The target was the ribosomal protein S18 acetylase RimI from Bacillaceae.

Target sequence: MKKEVNEVQEINTSVLPFSIRELLAYAISVNKIDAEYELYKQLENRKLYGYKQNEKFIGCIGIELTEQQGCEIKQIAVSPFERGAGIGKRMINFIMLKHSLSLISAETDQDAVSFYKRIGFCVTSIGEKYPGVERFWCECLITEKVK

Starting minibinder sequence: MIIMYELSIASLEEYLSDGNLDRALSLFSENGIDAENIRRLKPVKDDDDDDIYAFYFRHVDDDGNSSVYELIFDAKTGEFELNKLN

Folding the sequences together gives this model.
């Protein structure tokens, strides 16, 4: 394994860092990025995190905290050159521990549903929002055991 | 479903061979991590590489400060990477 310095940084600066904007563009329409980032800056239950490796952001995850130690993933993105190295899974592990979560949820599409299945989410189709656009609800319960 | 554990030797021994547990514990000590203060440890295995193991955990210091750590072990090289995430 190559030596790598990893850290996670909450993104709440007045100006959205360009590298985070590029990552968000994989998850939401470019023309909606600024409005979405304003929600992360304004709402206490909305958190945006950047996963940094060797001083470069290579992934981001945006969440909405809900009651009963739950959260919904609103955006998750990994740089194309870093995909397949488990960065998405690492970001989910981070938020789970950071916020002591008992439940993580996400709404996603056919392209991303396999990612959620691989990391242990239960997936349910919620039908087609538009013709040919099937959406899925993904949930993951977090259980603690003493070992 | 995701299962998390309180840290114990058995939790780490399941994933770390022989002397690698001792090396991990030494690394914790060198970085001010008291293994008895680790909380909510989650072992993670890389689906694409059977030789890479990751452990995510919270550590609460004597002052009550909490941090999330990532410990990565490469079984092929015997190398550890310990990252204080946030």
């Amino acid at each position: 394994m190559k030596k790598e310095v990893n850290e996670v940084q909450e993104i709440n600066t007045s100006v959205l860092p360009f590298s985070i904007r590029e990552l968000l563009a994989y998850a939401i329409s470019v023309n909606k990025i600024d409005a979405e980032y304003e929600l992360y800056k304004q709402l206490e239950n909305r958190k945006l995190y950047g996963y940094k490796q060797n001083e470069k952001f290579i992934g981001c995850i945006g969440i909405e905290l809900t009651e009963q130690q739950g959260c919904e993933i609103k955006q998750i993105a990994v740089s194309p050159f870093e995909r397949g190295a488990g960065i998405g899974k690492r970001m989910i592990n981070f938020i789970m521990l950071k916020h002591s979560l008992s439940l993580i949820s996400a709404e996603t599409d056919q392209d991303a549903v396999s990612f959620y299945k691989r990391i242990g989410f239960c997936v349910t189709s919620i039908g087609e929002k538009y013709p040919g656009v099937e959406r899925f609800w993904c949930e993951c319960l977090i259980t603690e055991k003493v070992k | 479903m995701i299962i998390m554990y309180e840290l114990s030797i058995a939790s780490l021994e399941e994933y770390l061979s022989d002397g690698n547990l001792d090396r991990a514990l030494s690394l914790f000590s060198e970085n001010g991590i008291d293994a008895e203060n680790i909380r909510r440890l989650k072992p993670v295995k890389d689906d694409d590489d059977d030789d890479i193991y990751a452990f995510y955990f919270r550590h609460v210091d004597d002052d009550g400060n909490s941090s999330v750590y990532e410990l990565i072990f490469d079984a092929k090289t015997g190398e550890f990477e310990l990252n204080k995430l946030n």

All structures and effects described here were computed, and none was measured experimentally.

The first candidate replaced E with N at binder position 14 and E with D at position 70. E14 had formed a salt bridge with target K147, and E70 hydrogen bonds with target N6 and Y51. The modelled interaction got weaker. No reliable pose emerged, although a lost charge and a shorter reach were plausible causes.

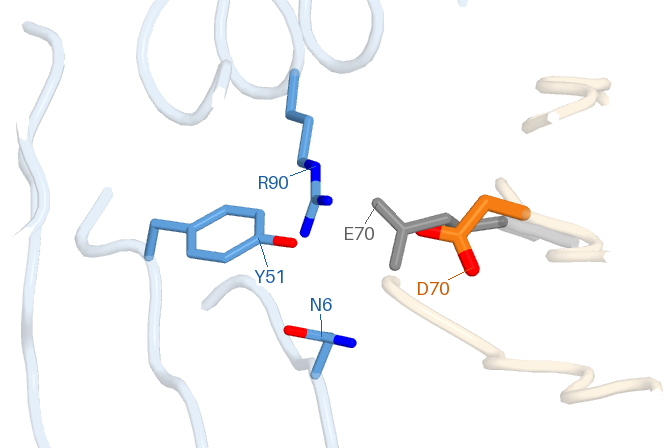
E to D at position 70 near target N6, Y51 and R90, with the old side chain gray, the new one orange and target residues blue. Dashes in these pictures mark polar contacts in a single prediction; the text goes by what most predictions agree on, which may be fewer bonds.

Next came Y to D at position 56 and L to P at position 85. Y56 had rested against target R90, N93 and L97, while L85 touched target N6, E7, V8 and F94 and shared a backbone hydrogen bond with V8. This candidate was far inferior by the score and could not be placed reliably. Aspartate removes an aromatic surface and proline lacks a backbone hydrogen donor, so either might have been responsible.

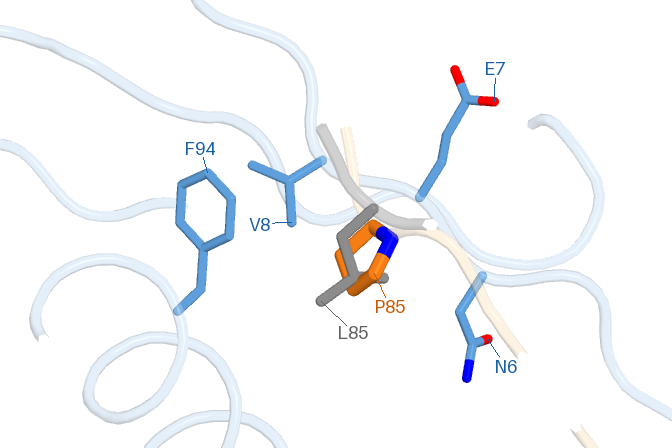
L to P at position 85, overlaid on the earlier pose, with target N6, E7, V8 and F94.

R to A at position 40 removed a salt bridge to target E144 and hydrogen bonds to the backbone of target S100 and L101. The candidate was expected to be a much stronger binder and became the best design so far. A40 made no stable contact, but binder I3 gained packing against target M96 and I142 and a backbone hydrogen bond with T143, while binder E14 lost its salt bridge. Removing the long side chain may have let the strands settle differently against the target.

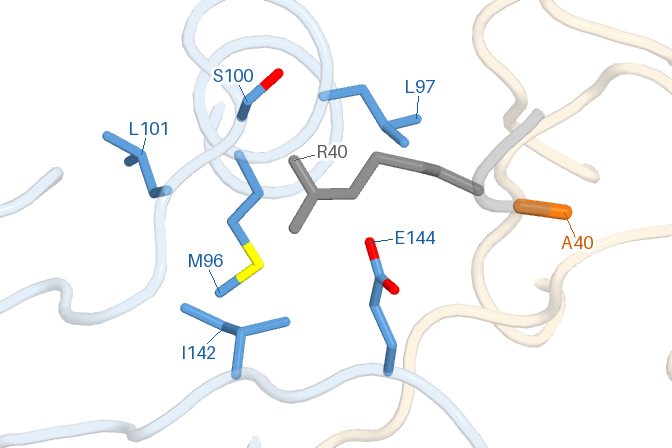
R to A at position 40, with target M96, L97, S100, L101, I142 and E144.

On this background, M to Y at position 4 altered a residue lying against target T143 and K145. The modelled interaction weakened. Tyrosine kept both contacts, but binder I3 lost target I142, and binder Y5 lost target M96 and L97, suggesting that the ring disturbed its neighbours on the first strand.

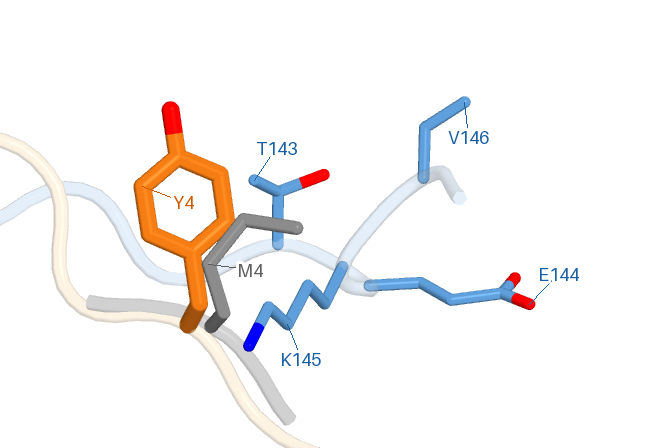
M to Y at position 4, with target T143, E144, K145 and V146.

L to Q at position 7 was paired with L to M at position 41. L7 had touched target K147, and L41 the target's helical residues N93, M96 and L97. A weaker binder was expected. Q7 now met target E144, M41 had no persistent contact, and binder I3 and Y5 again lost packing. Poorer hydrophobic coverage was a likely cause, though neither replacement was tested alone.

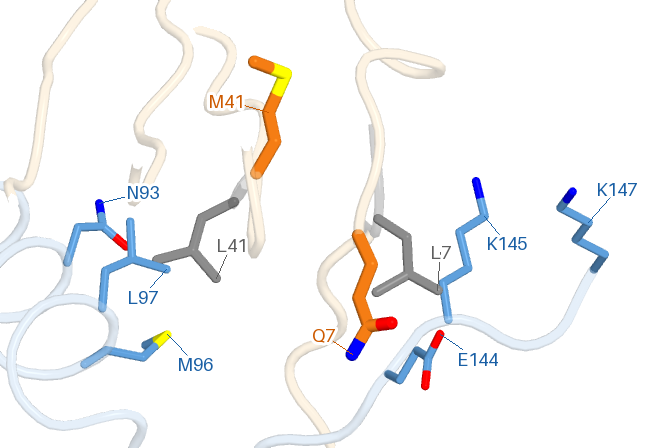
L to Q at position 7 and L to M at position 41, with target N93, M96, L97, E144, K145 and K147.

Another candidate combined D to V at position 74, which touched target M1, with K to T at position 84, which grazed target N6. It was inferior by the score. T84 still grazed N6, but V74 and binder E81 no longer held target M1, and binder R58 lost a hydrogen bond to target K98. Several small losses may have added up.

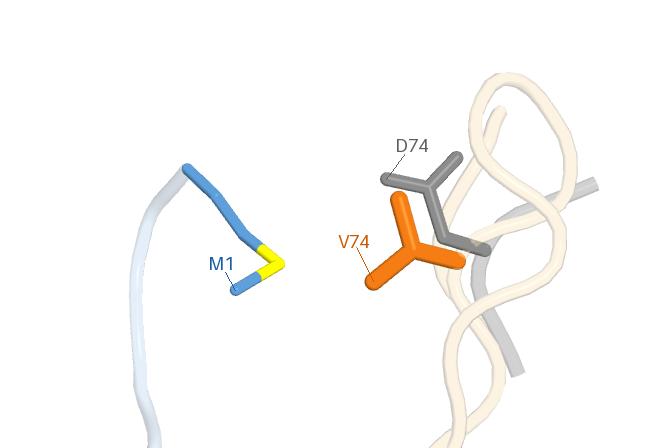
D to V at position 74, with target M1.

R to T at position 39 accompanied Y to F at position 56. R39 had bonded to target S100 and E144, and Y56 had lain against target R90 and N93. The modelled interaction got stronger, and both replacements were kept. T39 only brushed target L97, F56 preserved the ring's contacts, and binder I2 gained packing against target T143. The arginine's polar bonds and the tyrosine hydroxyl seemed dispensable, but the credit could not be divided.

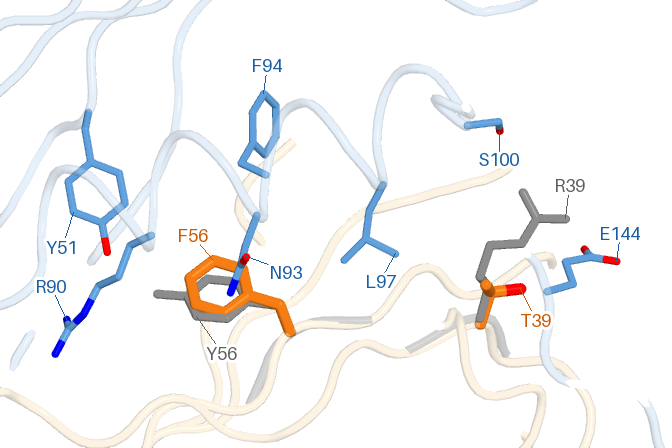
Y to F at position 56 and R to T at position 39, with target Y51, R90, N93, F94, L97, S100 and E144.

T to G at position 39, beside target L97, was then combined with N to Q at position 86. N86 had touched target F94 and hydrogen-bonded to target K98 and the V8 backbone. The result was expected to be a much weaker binder. Q86 lost only the V8 bond, G39 made no lasting contact, and binder I3 and Y5 lost target I142 and L101, respectively. Glycine's flexibility may have loosened the second strand.

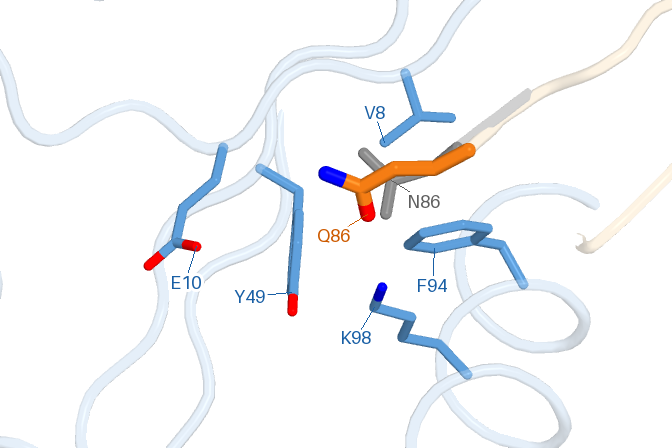
N to Q at position 86, with target V8, E10, Y49, F94 and K98.

The next replacements were F to W at position 57, which skimmed target L97, and N to K at position 83, which hydrogen-bonded to the backbone of target E4 and N6. The modelled interaction became far weaker. Without a dependable pose, crowding by tryptophan and loss of the asparagine's bonds both remained conjectures.

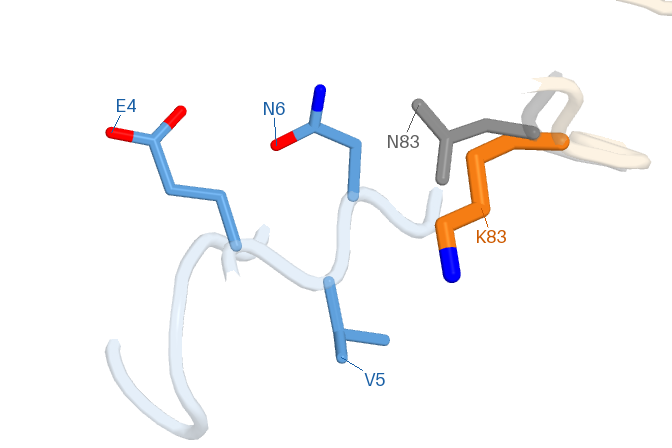
N to K at position 83, with target E4, V5 and N6.

Y to L at position 5 came with D to W at position 46. Y5 had packed against target M96, L97, I142 and E144 and hydrogen-bonded to the backbone of target M96 and L101, while D46 touched target A85. By the score, the pair was inferior. L5 kept the backbone pairing with target T143 and K145 but no longer reached M96, L97 or L101. That loss probably outweighed the new contacts of W46 with target A85 and R90.

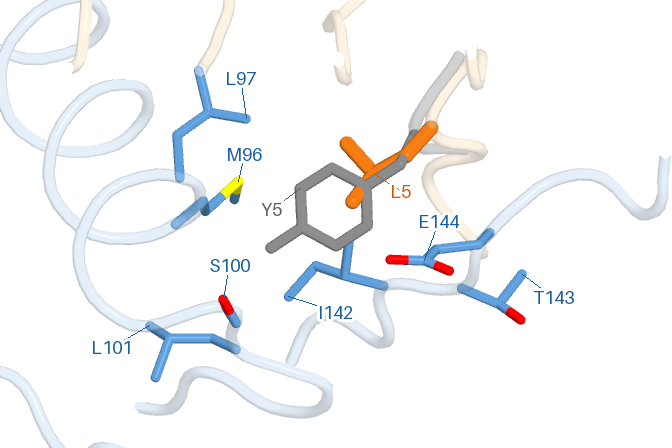
Y to L at position 5, with target M96, L97, S100, L101, I142, T143 and E144.

N to Q at position 86 was also tried alone, lengthening the residue that met target V8, F94 and K98. The modelled interaction was essentially unchanged, and the best design so far stood. Q86 again gave up only the V8 bond, which pointed to the glycine at binder position 39 as the likely source of the earlier large decline.

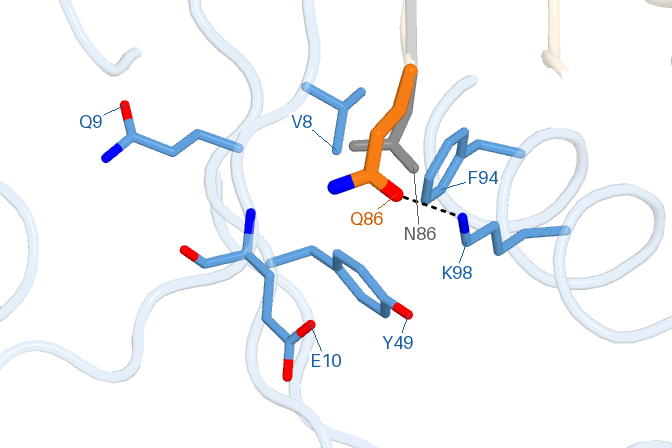
N to Q at position 86, with target V8, Q9, E10, Y49, F94 and K98.

The same N to Q replacement at position 86 was then joined by S to I at position 11, a helix residue without stable target contact. This candidate was superior by the score, and both replacements were carried forward. Q86 behaved as before, I11 made no steady contact either, and binder V44 gained packing against target R90. Since Q86 alone was neutral, isoleucine probably supplied the benefit, although the contacts did not explain how.

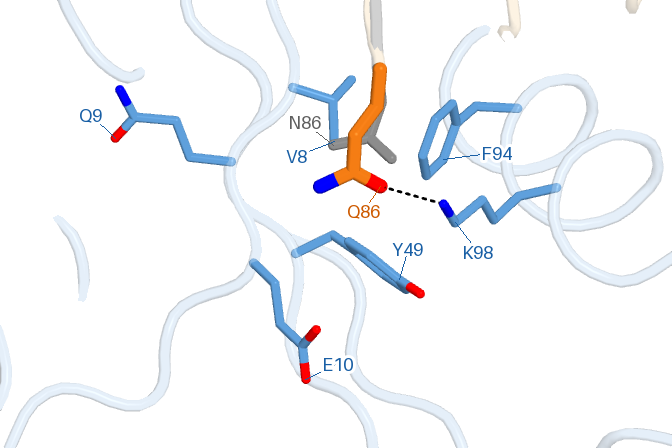
N to Q at position 86, with target V8, Q9, E10, Y49, F94 and K98.

L to M at position 41 was next paired with N to L at position 83. L41 had covered target N93, M96 and L97, while N83 touched target V5 and bonded to the backbone of target E4 and N6. A far weaker binder was expected. M41 lost target M96, and L83 kept only its packing against target N6. Both positions had now featured in two unfavourable pairs, suggesting a need for branched leucine at 41 and a hydrogen-bonding amide at 83.

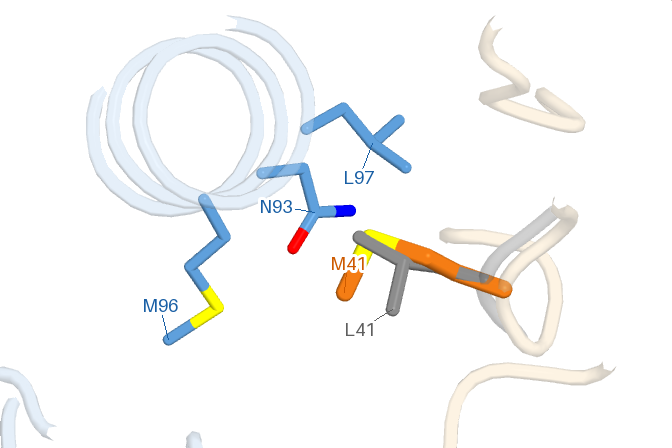
L to M at position 41, with target N93, M96 and L97.

K to L at position 42 was combined with D to E at position 47. K42 had lightly touched target N93, while D47 made a backbone hydrogen bond with target G84 and a salt bridge with target R118. The modelled interaction weakened greatly. L42 took over target N93, M96 and L97 from binder L41, and E47 scarcely reached R118. The new leucine apparently displaced existing packing while the loop lost an anchor.

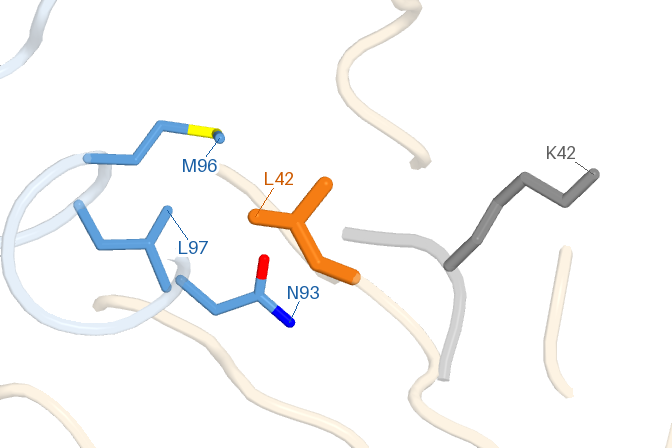
K to L at position 42, with target N93, M96 and L97.

M to N at position 1 and V to S at position 44 changed one residue touching target G120 and another lying against target G86, K89 and R90. The score ranked this candidate as far inferior. N1 kept its contact, whereas S44 exchanged its packing for a hydrogen bond to target K89. Binder D46 and D47 also lost contacts with target A85 and G84, so the loop may have shifted.

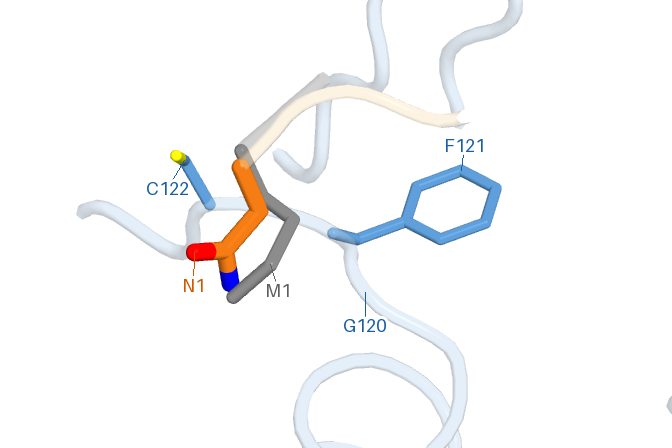
M to N at position 1, with target G120, F121 and C122.

I to T at position 2 was tried with R to N at position 58. I2 had grazed target L141 and T143, while R58 lay against target L97 and hydrogen-bonded to its backbone and to target S100. The candidate was expected to be a much weaker binder. No trustworthy pose was obtained, though asparagine may have been too short to reproduce the arginine's contacts.

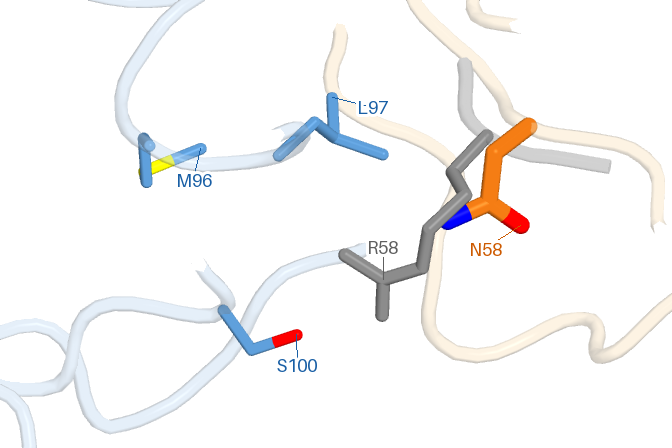
R to N at position 58, with target M96, L97 and S100.

The best design overall carried S to I at position 11, R to T at 39, R to A at 40, Y to F at 56 and N to Q at 86. Its interface was predicted with confidence, and it was expected to be a much stronger binder than the starting design.

Final sequence: MIIMYELSIAILEEYLSDGNLDRALSLFSENGIDAENITALKPVKDDDDDDIYAFFFRHVDDDGNSSVYELIFDAKTGEFELNKLQ

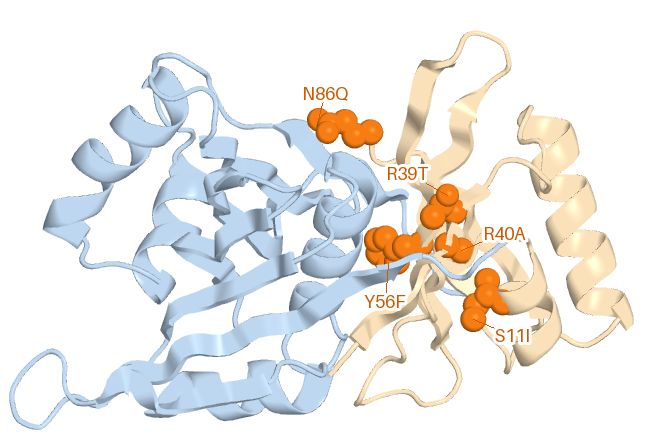
The final complex, with the target pale blue, the binder pale orange and side chains that differ from the start as orange spheres.

The predictions favoured a binder whose first strand paired with target L141, T143 and K145 through I3 and Y5, with the tyrosine also reaching target M96 and L101. They favoured hydrophobic side chains along the target helix from K89 to K98, supplied by binder L41, V44, F56, V68 and L85. Around these lay polar anchors: binder D47 to target R118, R58 to target L97 and S100, E70 to target N6 and Y51, and N83 to the backbone of target E4 and N6. In the binder, alanine was preferred to arginine at position 40, isoleucine appeared useful at 11, and either amide served at 86. Changes to avoid included tyrosine at 4 and probably glycine at 39. On the less certain evidence of paired replacements, the predictions also disfavoured altering the polar anchors or substituting polar residues, methionine or proline for the helix-facing hydrophobic residues.